A leucine near the end of a surface helix lay at the heart of the modelled nanobody site on glutaminase (glsA) from Synechocystis sp. The effects reported here come from predicted structures rather than measurements, and real binding may differ.

Target sequence: MGIGVNSDPKVVHHQSIPKPNAMAIANYRAITTKQWQTWVEAARLQALNGKLPQYIPQLSLVDPGNFALDIGDQNGIIYEAGDTDLTFSLMSVVKPFLWLYILHHRGWQWAEQKVGDRPSHLPFNSVEQLEQDGGYPRNTMVNSGAICLAGHIPGATIEQRCENFLTWLNHTAQCQLWLDQELLASVHSLPNPRNLAIAHLLAAKGYVEDATLALETYNQLCCLSGCLKDLFKLGLMLQCPQPPLQPDTTARVKATMAKAGLYEMSEAFFRRTGFICKSGVSGLILACLPAPSPTIFACYSPPLNEEGNPVAPLALLEFLAEFTSRN

Starting nanobody: EVQLVESGGGLVQPGGSLRLSCAASGFTFSSYGWAWYRQAPGKGRELVANIYDGGSTGYAKSVKGRFTISRDNAKNTLYLQMNSLRPEDTAVYYCTTSTRTGDTLTQYWGQGTLVTVSS

That leucine was the target's L48, met by the nanobody's A35, N50 and Y52 (numbering is sequential, not an antibody scheme). One turn back, target L45 lay against binder T96, S98, Q107 and W109. Binder Y52 also reached the target loop at P64 and G65, while binder R45, D53 and K61 formed salt bridges with target E41, K51 and D83, respectively.

## Design 1: T96Y

The CDR3 mutation T96Y was predicted to be strongly deleterious. Threonine had rested against target L45, but with tyrosine the nanobody could not be placed reliably. The ring may have been too large for the space beside the helix. The starting design remained the running best.

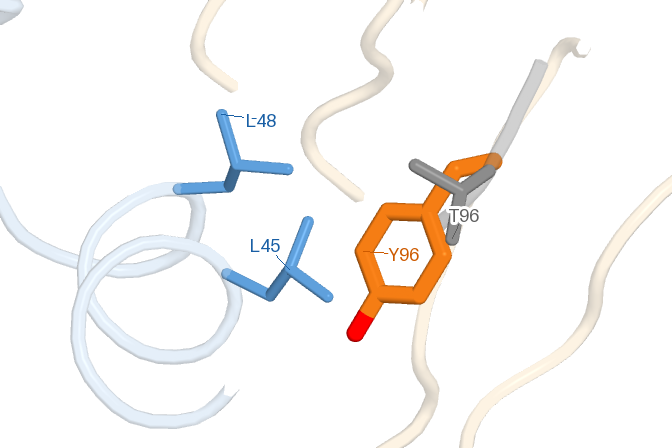
T96Y with target L45 and L48, showing the old side chain in gray, the new one in orange and target residues in blue. In every panel, a dashed line is a polar contact in that particular model; the text counts only contacts that most of the models share.

## Design 2: N50Q

In CDR2, N50Q was predicted to be beneficial and became the running best. Both amides lay against target L48, and binder Y52 lost its hydrogen bond to the target's G65 backbone. Glutamine's extra methylene may fit the leucine better, though the contacts showed no clear cause.

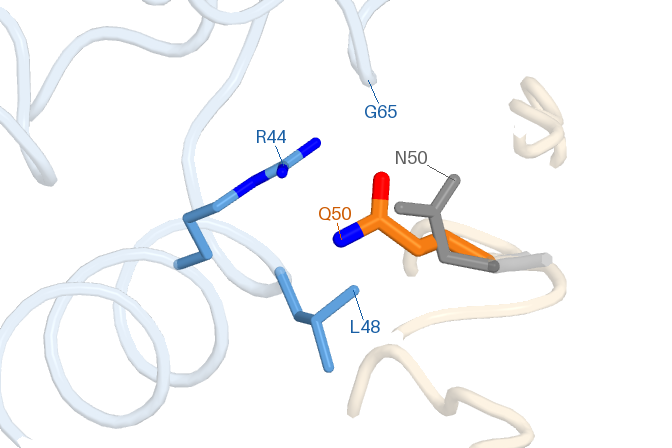
N50Q with target R44, L48 and G65.

## Design 3: I51V

Shortening the next CDR2 residue with I51V was predicted to be neutral, and the mutation was not kept. Either side chain only grazed target L48. Nearby contacts rearranged without net benefit: binder D53, for example, gained a backbone hydrogen bond to that leucine, while binder Y37 left target L45.

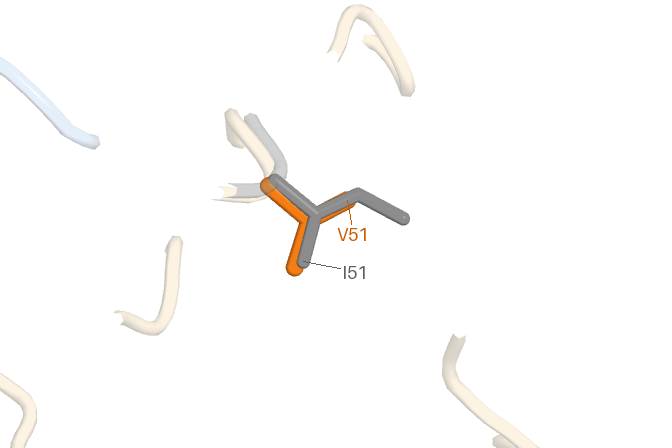
I51V, with no target residue near enough to draw.

## Design 4: L105N

L105N, in CDR3, was predicted to be strongly beneficial and joined the running best. Leucine and asparagine both sat against target Q46, so the contacts alone did not explain the gain. Plausibly, a polar amide is a better neighbor for glutamine than a greasy side chain is.

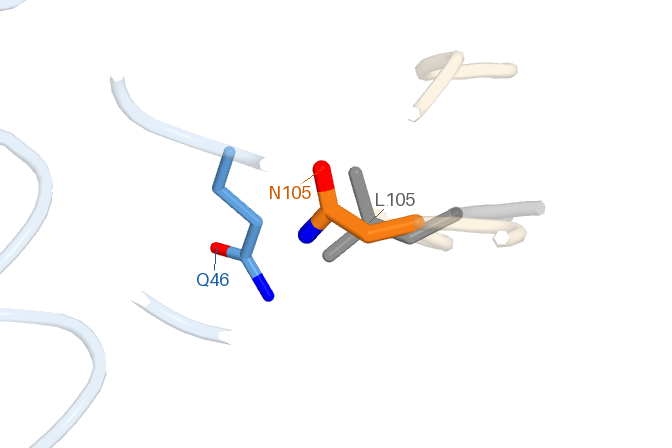
L105N with target Q46.

## Design 5: Y32Q

The prediction for Y32Q in CDR1 was neutral, so tyrosine stayed. It had only brushed target N49, and glutamine made similarly faint contact with target L48 and N49. Among other small shifts, binder G33 moved its backbone hydrogen bond from target N49 to L48, apparently an even trade.

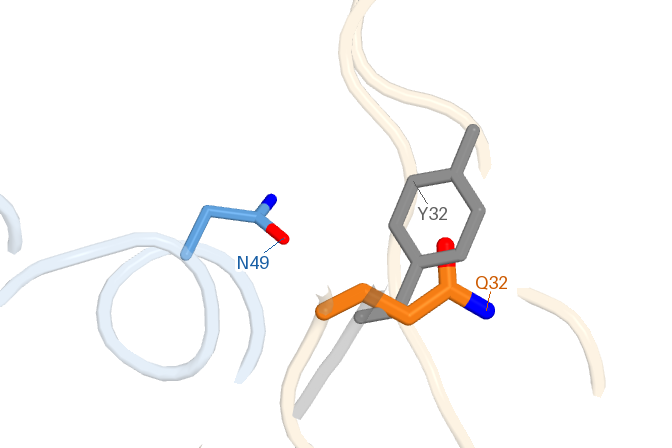
Y32Q with target N49, the old binder overlaid on the new pose.

## Design 6: G58K

Placing lysine in CDR2 with G58K was predicted to be strongly deleterious, and it was dropped. Glycine had scarcely reached target D63, whereas lysine formed a salt bridge with it and leaned on target G65. However, binder K61 lost its salt bridge to target D83, and binder S56 came off target P64. The long side chain may have cost more than its new ion pair repaid.

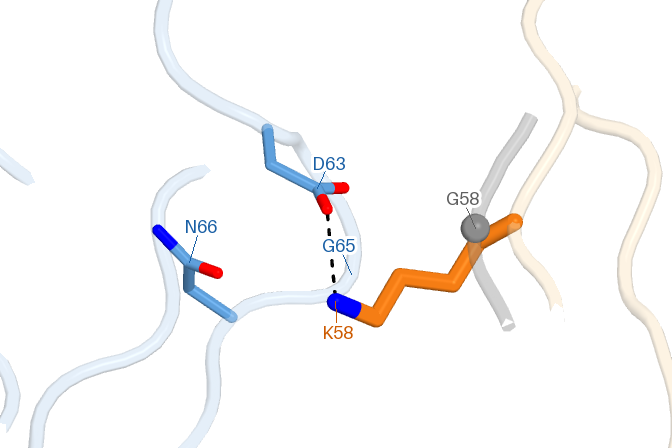
G58K with target D63, G65 and N66.

## Design 7: G58S

At the same position, G58S was predicted to be beneficial and was carried forward. Serine formed a hydrogen bond to target D63 while the other contacts held. A short hydroxyl side chain seemed able to engage the carboxylate without the disruption that came with lysine.

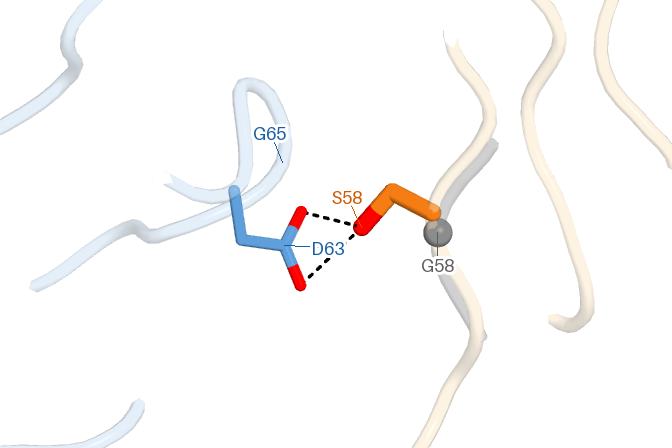
G58S with target D63 and G65.

## Design 8: T96F and S98Y

Together, the CDR3 mutations T96F and S98Y were predicted to be strongly deleterious, and neither was kept. Phenylalanine reached target L48 as well as L45, while position 98 swapped target L45 for Q46 and retained its backbone hydrogen bond to N49. The nanobody shifted, losing its salt bridges to target E41 and K51. Added bulk probably displaced it, though the two rings' effects could not be separated.

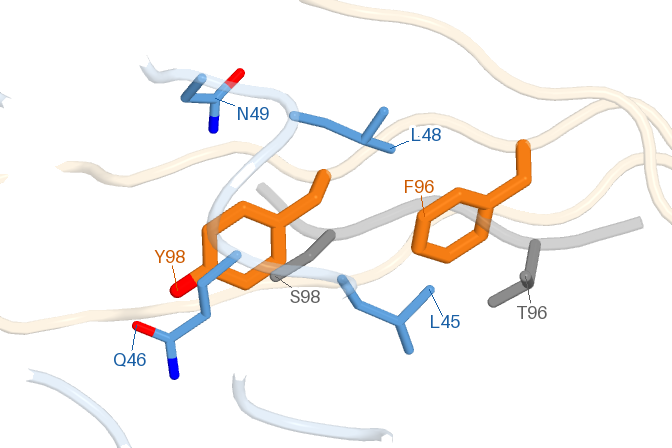
T96F and S98Y with target L45, Q46, L48 and N49.

## Design 9: T96Y and S98M

Pairing T96Y with S98M was also predicted to be strongly deleterious, leaving the running best unchanged. Both original residues had touched target L45, and their replacements gave no dependable model of the complex. T96Y had done this alone earlier, so methionine's part remained unknown.

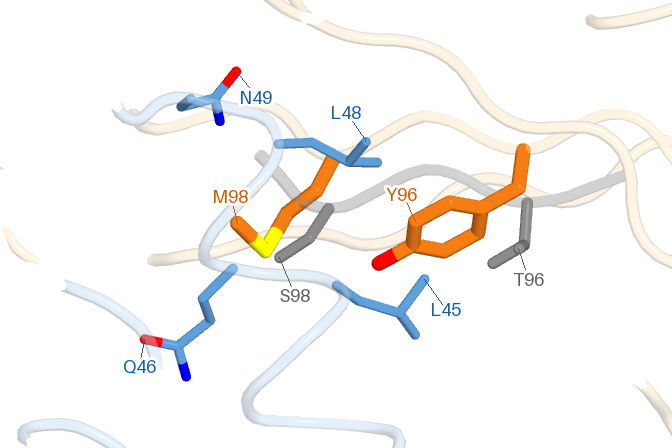
T96Y and S98M with target L45, Q46, L48 and N49.

## Design 10: S58T, T96S and S98F

The combination of S58T in CDR2 with T96S and S98F in CDR3 was predicted to be strongly deleterious and was discarded. The old residues had held target D63, L45 and N49, but the new placement was too uncertain to interpret. Phenylalanine, the largest change in size, was a plausible but unproven cause.

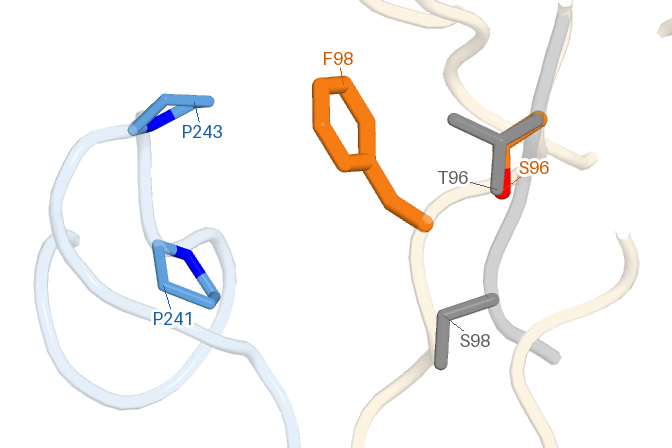
T96S and S98F with target P241 and P243, the old binder overlaid on the new pose.

## Design 11: W34M, D53S and T96A

W34M, D53S and T96A, one in each CDR, were jointly predicted to be slightly beneficial, and all entered the running best. Methionine, like tryptophan, hardly met target L48. Serine gave up the salt bridge to target K51 but kept the backbone hydrogen bond to L48. Alanine still touched target L45, and binder S98 gained contact with target Q46. No single mutation could be credited, but the salt bridge appeared dispensable in this setting.

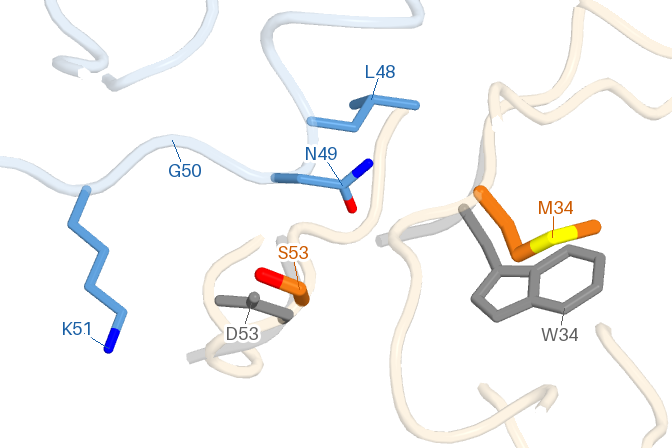
W34M and D53S with target L48, N49, G50 and K51.

## Design 12: A35F

A35F, in CDR1, was predicted to be strongly deleterious and was set aside. Alanine had only skimmed target L45 and L48, while phenylalanine pressed on both and on target R44. In exchange, binder G33 lost its hydrogen bond to target N49, and binder Q50 and Y52 came away from target L48 and A47, respectively. The ring probably wedged its neighbors off the helix.

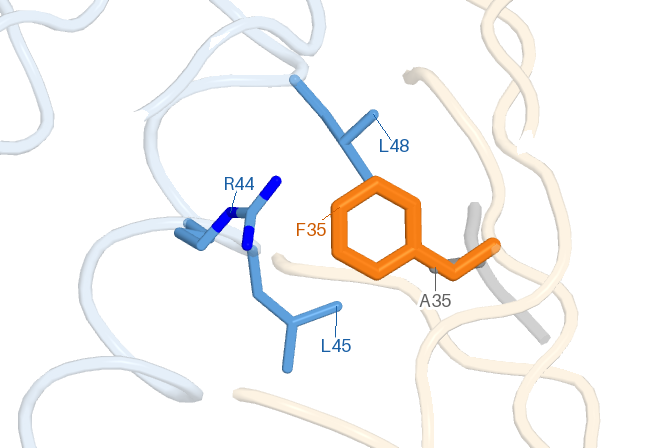
A35F with target R44, L45 and L48.

## Design 13: A35M

With A35M, the predicted effect was deleterious, though less so, and alanine stayed. Methionine made fuller contact with target L45 and L48, and binder K64 gained a salt bridge to target D63. Yet binder Q107 lost touch with target A42, as did binder W109 with target E41. Even a flexible chain seemed to need more room than was available.

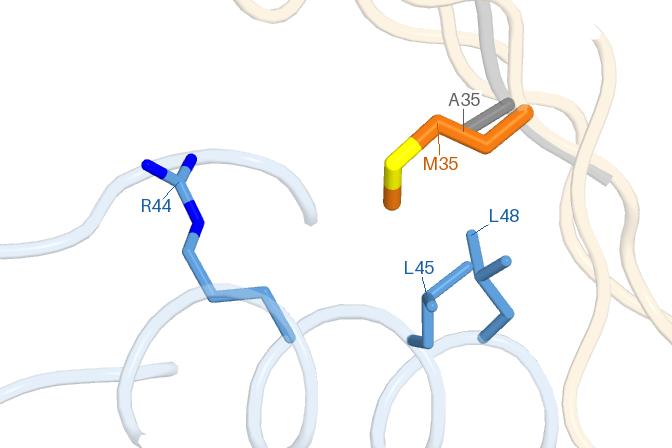
A35M with target R44, L45 and L48.

## Design 14: S31D

The CDR1 mutation S31D was predicted to be neutral and was not adopted. Serine and aspartate each made only glancing contact with target N49, suggesting that the added charge had little to interact with.

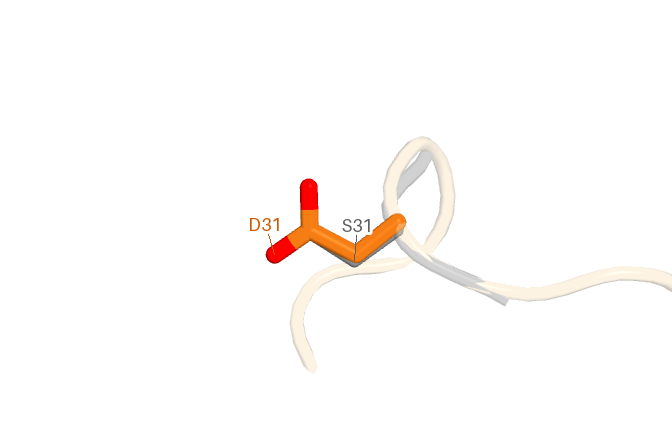
S31D, with no target residue near enough to draw.

## What this target wants from a binder

Design 11 was the best overall and was predicted to be far better than the start. It carried W34M, N50Q, D53S, G58S, T96A and L105N.

Its sequence: EVQLVESGGGLVQPGGSLRLSCAASGFTFSSYGMAWYRQAPGKGRELVAQIYSGGSTSYAKSVKGRFTISRDNAKNTLYLQMNSLRPEDTAVYYCATSTRTGDTNTQYWGQGTLVTVSS

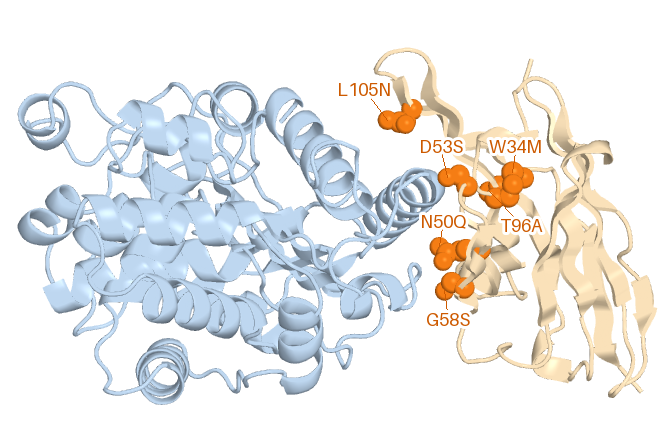
The whole final complex, with the target in pale blue, the binder in pale orange and side chains that differ from the start as orange spheres.

The predictions favored a close fit along the target helix. Binder Q50 and Y52 covered target L48, with Y52 also hydrogen bonding to the backbone of target P64 and G65. Binder A96, S98, Q107 and W109 surrounded target L45. The backbones of binder G33, S53 and S98 secured the helix end, and framework R45 and K61 paired with target E41 and D83. Several of these residues, including Y52, were never varied, so their importance was inferred from contacts alone.

The clearest predicted gains came from uncharged polar side chains: asparagine at binder position 105 beside target Q46, glutamine at 50 against L48, and serine at 58 bonding to D63. The mutations tried at peripheral binder positions 31, 32 and 51 made little difference.

The predictions also favored small residues at binder positions 35 and 96, and probably at 98, which was only changed in combination. They argued against aromatic rings there, methionine at 35 and lysine at 58. At this site, bulky side chains often gained contacts of their own while the surrounding interface lost others.